Q: The target is a cupin domain-containing protein from Hyphomicrobiales, and the binder is a 94-residue minibinder.

Target sequence: MPANCTRVVDSAVGCPEIPIIVGSGNARVVMWPGNNAQFRTFQIITLTAGARTIRLHHGSDAVYYVMSGAGSIVDLVSSEVFPLAEGAMVHIDAGDAYEFRAGDHQDFKILGGPCPADESLYADLAFPEGQ

Starting design: DELEREAEEFKESMDAEVLESELERFRDEDGNEVVRVTIRMRFREVDESKIIQIVSFMQNMLWLMRQAGYSRIFLRLQKDGNVVLIVIEAVRHH

Computed backbone of the complex, before any changes:
Amino acid sequence: MPANCTRVVDSAVGCPEIPIIVGSGNARVVMWPGNNAQFRTFQIITLTAGARTIRLHHGSDAVYYVMSGAGSIVDLVSSEVFPLAEGAMVHIDAGDAYEFRAGDHQDFKILGGPCPADESLYADLAFPEGQ
Amino acid sequence: DELEREAEEFKESMDAEVLESELERFRDEDGNEVVRVTIRMRFREVDESKIIQIVSFMQNMLWLMRQAGYSRIFLRLQKDGNVVLIVIEAVRHH
């Protein structure tokens, strides 16, 4: 539980992006160590049709929710492909590798991330000072 | 205990009417220990910010359940207008 101060983050404005997209789209970091979210981290991943993420894996469990659209998650350990649609919840065990893929004709928006933080996701980001 | 505390803190932090809130511990037909958290809330508006907070809460609960030795996690987030149902269920063998 964060105890230092109340934090309000507008997910639509000013969130930095991390380079986990292959194709078109973005991954915006909403809660991350750069805005004092040391334990809970949260990304909004938007994949344009035909796009995917890079291979992802974390030392902690990750949870995602499909906010809109449709696509799939690939379990890169088993090679199984699971279709995902709006309202689906996804749980990935710590250490498992995965990737999200948008379908050929739909954008795909996913909210979530690992908890606790996987700081390697933020390696290219500078901590904001006075944003 | 930690699960109850986390759930109470989440409910207190949300500007929403709590319609249902339960933490159950029971044994299933195979004798496995089951914990299930069910929260139903009515918001004035369910926007992206609310979903982020709810998923973050579910992440915290999952982590706490893992620390307590639970596995076979089931997560459900169902939105019907401004009413959100949250279900987190886990099983501990033995």

How does this design sit on the target?

A: Its second helix lies across the target's strands and nearby loops, with support from its third strand. The middle of the interface is largely hydrophobic, and salt bridges flank it. All structures and binding effects described here come from computation, not from experiment.

Q: What happens with L75V? Leu75, on the binder's third strand, rests against the target's Val63 and Met89.

A: This substitution is expected to hurt. No reliable bound arrangement emerges, so the new contacts are unknown, but valine may be too short to reach that hydrophobic pair. The starting design remains the parent sequence.

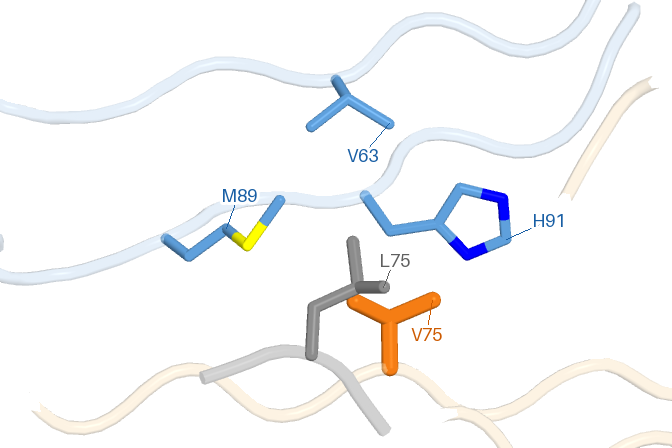
L75V is shown with the old side chain in gray, the new one in orange, and target residues Val63, Met89 and His91 in blue. Each close-up shows one of several predicted models, with close polar atoms joined by dashes; only those that persist from model to model count as bonds in the text.

Q: In the second helix, Ile51 touches the target's Tyr65, Met67 and Leu111. How does I51Y fare?

A: The variant is a far poorer predicted binder and cannot be placed on the target with confidence. A large ring with a polar tip probably suits this patch badly.

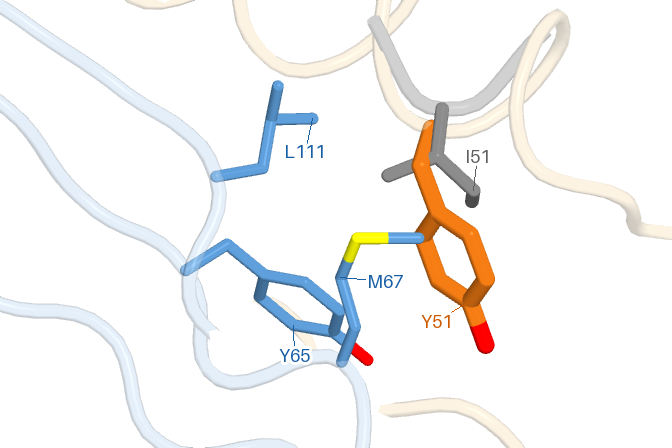
I51Y is shown with target residues Tyr65, Met67 and Leu111.

Q: Farther along that helix, Trp63 lies against the target's Phe39 and Pro116. What about W63Y?

A: It is expected to help, and it joins the parent sequence. Tyr63 meets the same loop residues, so the contacts alone don't explain the gain. Perhaps the smaller ring fits more comfortably there.

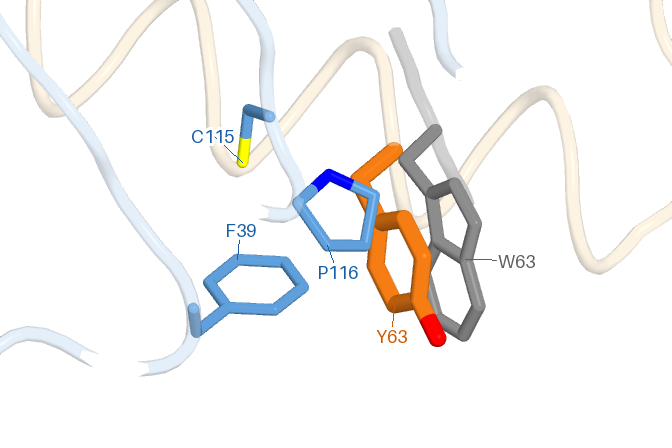
W63Y appears beside target residues Phe39, Cys115 and Pro116.

Q: The binder's Val55 contacts the target's Phe42 and Tyr65. What does V55I do?

A: It makes a much poorer predicted binder, with no dependable model of the complex. Isoleucine adds only one carbon, which suggests there is little spare room beside those rings.

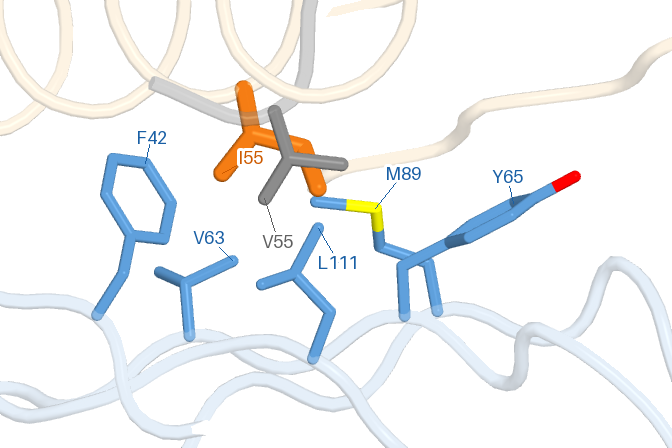
V55I is shown among target residues Phe42, Val63, Tyr65, Met89 and Leu111.

Q: The binder's Asn60 only grazes the target's Phe39 and Arg40. How does N60F compare?

A: This variant is a far better predicted binder and becomes the parent sequence. Phe60 settles against both loop residues. Its broad ring likely covers nonpolar surface on the target's phenylalanine and along the arginine side chain that asparagine leaves exposed.

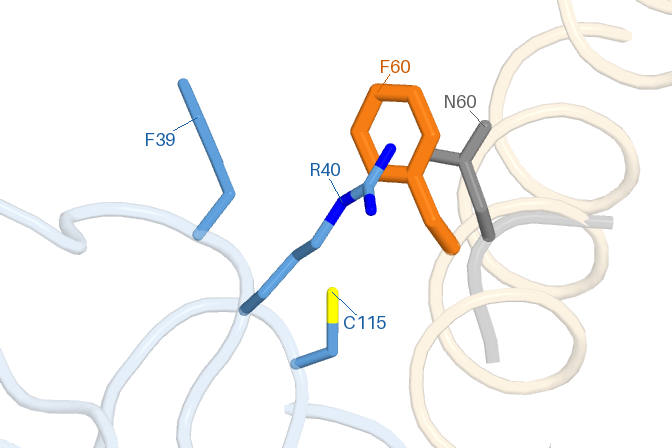
N60F is shown with target residues Phe39, Arg40 and Cys115.

Q: And F60Q, which replaces that ring against the target's Phe39 and Arg40 with glutamine?

A: That is expected to hurt badly. Gln60 still reaches both residues, so reach alone seems insufficient. A flexible, polar amide is probably a weak stand-in for a flat aromatic face. Phe60 stays.

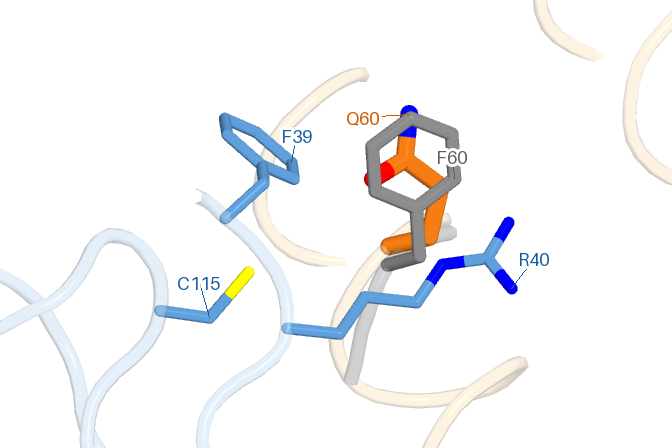
F60Q appears with target residues Phe39, Arg40 and Cys115.

Q: Back at the binder's Ile51, next to the target's Tyr65, Met67 and Leu111, what comes of I51F?

A: A poorer predicted binder results. Phe51 keeps Tyr65 and Met67 but loses Leu111. With tyrosine also unfavorable here, the likely problem is the ring's shape, which a hydroxyl may compound.

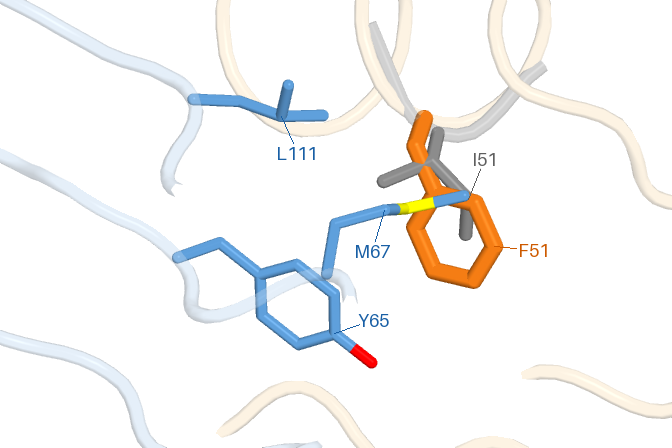
I51F is shown beside target residues Tyr65, Met67 and Leu111.

Q: Midway along the helix, Gln59 hydrogen-bonds to the target's backbone at Thr41 and Gly113 and touches its Cys115. What is the effect of Q59F?

A: It is expected to hurt greatly, and the binder's position becomes uncertain. Phenylalanine's side chain cannot form those hydrogen bonds, and it may also be too bulky so near the target's backbone.

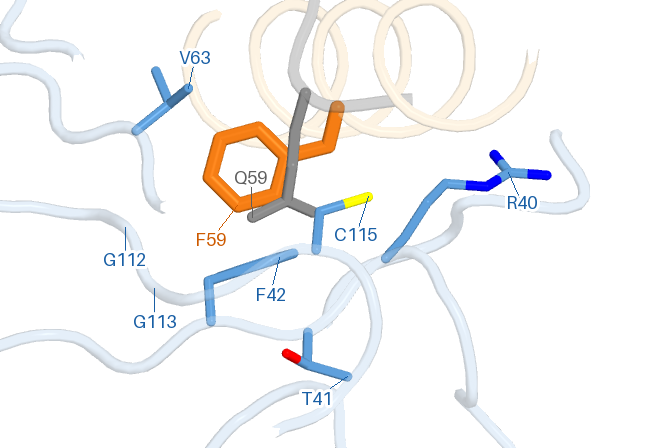
Q59F is shown with nearby target residues, including Thr41, Phe42, Gly113 and Cys115.

Q: The binder's Ser56 makes only glancing contact with the target's Met31, Arg40 and Phe42. How does S56D turn out?

A: The variant is a poorer predicted binder. Asp56 lies against Met31 and Arg40 and forms a salt bridge with the arginine, so the contacts don't account for the result. One possibility is that stripping water from the charged group costs more than the bridge returns.

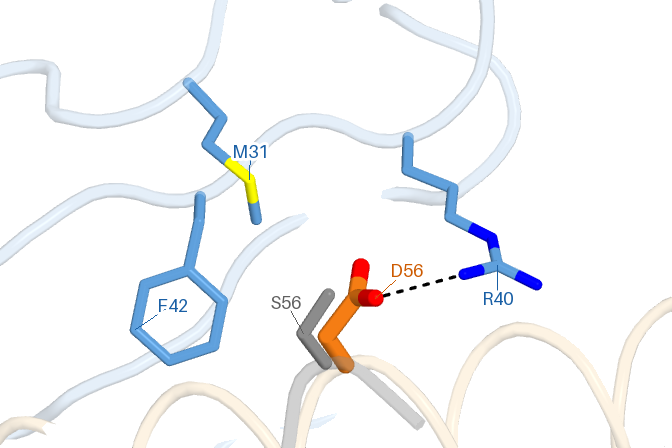
S56D appears alongside target residues Met31, Arg40 and Phe42.

Q: Near one end of the helix, Glu48 forms a salt bridge with the target's Lys109. What about E48Y?

A: This gives a far poorer predicted binder, for which no trustworthy placement is found. Neutral tyrosine cannot keep the charge pairing, which plausibly anchors this end of the helix.

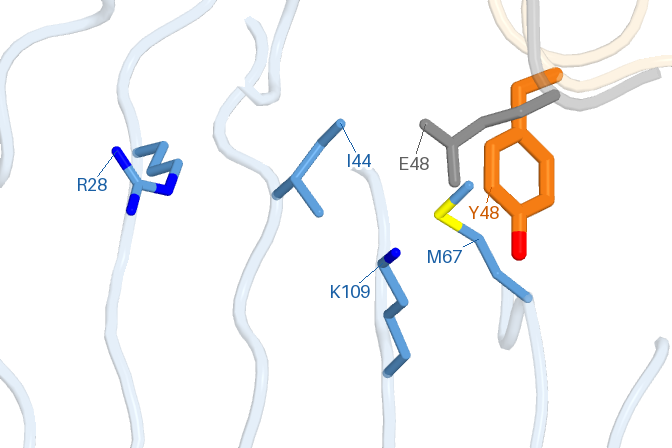
E48Y is shown with target residues Arg28, Ile44, Met67 and Lys109.

Q: Toward the other end, the binder's Arg66 leans on the target's Asp61 and forms salt bridges with both it and Asp93. What does R66N do?

A: The substitution is expected to hurt a great deal. Asn66 manages a hydrogen bond to Asp61, but the salt bridges are gone. These acidic loops appear to need a long, positively charged partner.

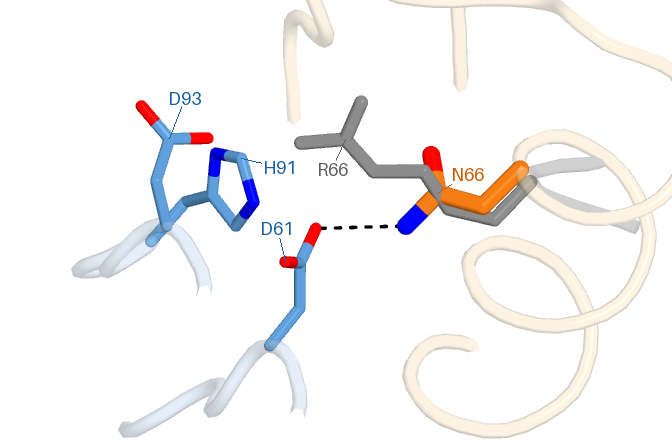
R66N is shown near target residues Asp61, His91 and Asp93.

Q: Returning to the binder's Gln59, with its hydrogen bonds to the target's Thr41 and Gly113 backbone, how does Q59M fare?

A: It is a much poorer predicted binder. Met59 touches the target's Arg40, Phe42, Val63, Gly112 and Cys115, but the hydrogen bonds vanish and the binder shifts. Its Val55 leaves the target's Tyr65, its Tyr63 leaves Pro116, and its Arg66 no longer nestles against Asp61. Together with Q59F, this suggests that glutamine's amide holds the helix in register as nonpolar contact cannot.

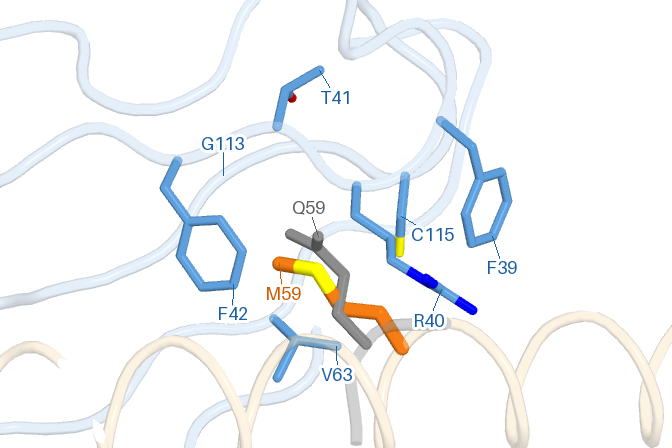
Q59M appears among target residues including Arg40, Thr41, Phe42, Val63, Gly113 and Cys115.

Q: What of I51L, where the binder's isoleucine meets the target's Tyr65, Met67 and Leu111?

A: Predicted binding is essentially unchanged, so the parent sequence keeps Ile51. Leu51 touches Tyr65 and Met67 without Leu111, while the binder's Ser56 gains contact with the target's Phe42. Since phenylalanine also loses Leu111 and fares worse, an aliphatic shape seems to matter more than that particular contact.

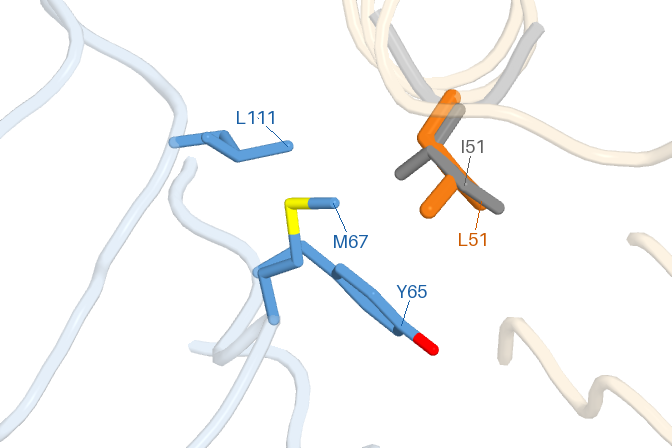
I51L is shown with target residues Tyr65, Met67 and Leu111.

Q: F60Y adds a hydroxyl to the binder's ring beside the target's Phe39 and Arg40. What follows?

A: It is expected neither to help nor to hurt appreciably, and Phe60 is retained. Tyr60 has the same partners, which fits the idea that the ring does the work and the hydroxyl adds little.

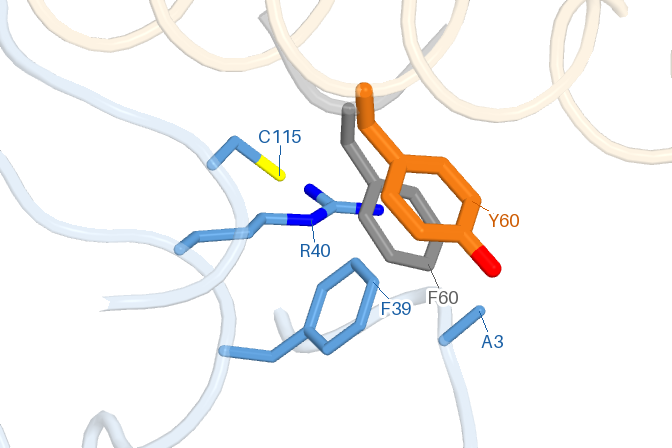
F60Y appears with target residues Ala3, Phe39, Arg40 and Cys115.

Q: On the binder's third strand, Leu75 contacts the target's Val63 and Met89. How does L75F compare?

A: The variant is a far poorer predicted binder. Phe75 keeps both partners and reaches the target's His91, but the binder's Ile73 loses its own contact with that histidine. Elsewhere, the binder's Glu48 picks up the target's Met67. The ring may crowd its neighbors, and given the valine result, leucine looks well sized for this space.

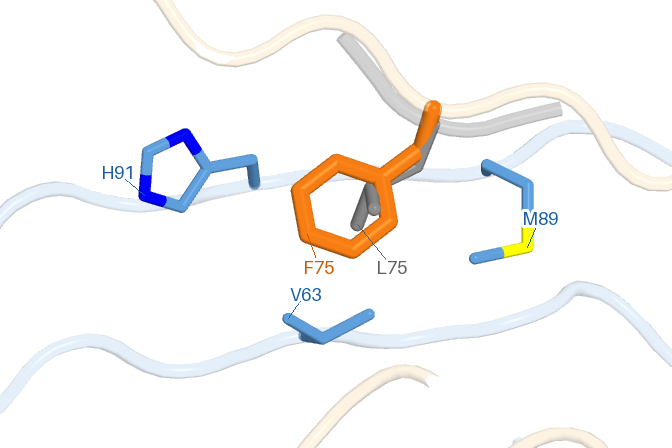
L75F is shown beside target residues Val63, Met89 and His91.

Q: In the second helix, Leu62 sits against the target's Asp61 and His91. What happens with L62T?

A: This is expected to help, and the parent sequence takes it on. Thr62 contacts the target's Val63 instead, and the binder's Ser56 comes to rest on the target's Phe42. Removing a bulky hydrophobic group from beside polar residues may let the helix seat more comfortably.

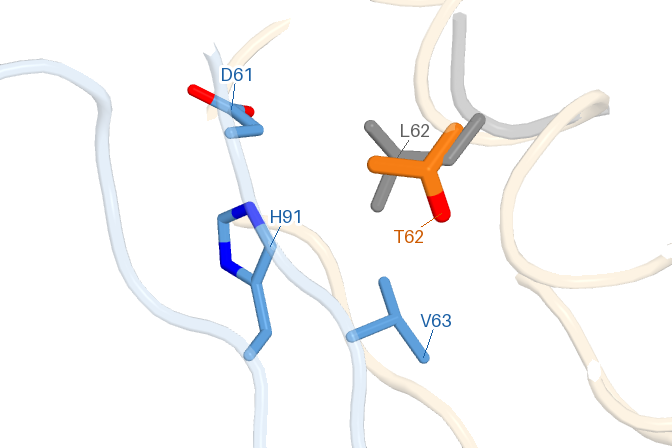
L62T is shown with target residues Asp61, Val63 and His91.

Q: Which design comes out best overall?

A: The one carrying W63Y, N60F and L62T, all in the second helix. It is a far better predicted binder than the starting design, and its interface is modelled with confidence. That model also shows a salt bridge from Glu6, in the binder's first helix, to the target's Arg40.

Final design: DELEREAEEFKESMDAEVLESELERFRDEDGNEVVRVTIRMRFREVDESKIIQIVSFMQFMTYLMRQAGYSRIFLRLQKDGNVVLIVIEAVRHH

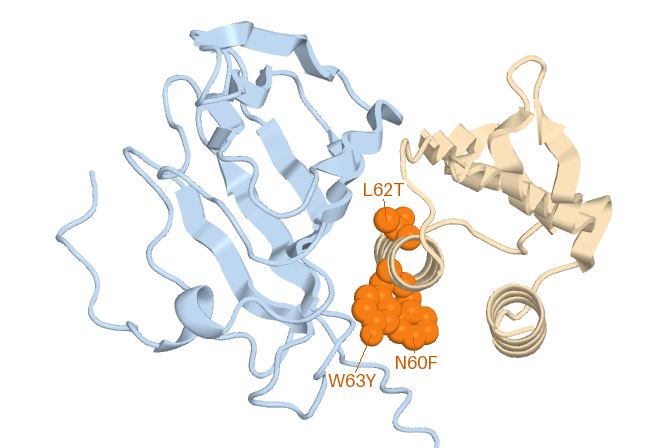
The whole final complex is shown with the target in pale blue, the binder in pale orange, and the side chains that differ from the start as orange spheres.

Q: So what does this target want from a binder?

A: The predictions favor a helix secured by specific polar contacts: Glu48 paired with the target's Lys109, Arg66 with its Asp61 and Asp93, and Gln59 bonded to its backbone in between. Against the target's loop at Phe39, they favor aromatic rings, with phenylalanine or tyrosine at binder position 60 and tyrosine over tryptophan at 63.

Over the target's strands, closely sized aliphatic side chains do best: isoleucine or leucine at binder position 51, valine at 55 and leucine at 75. At 62, the smaller, more polar threonine is preferred to leucine. The predictions argue against rings at 51 or 75, shortening 75, enlarging 55, placing aspartate at 56, or giving up the charges at 48 and 66 or the amide at 59.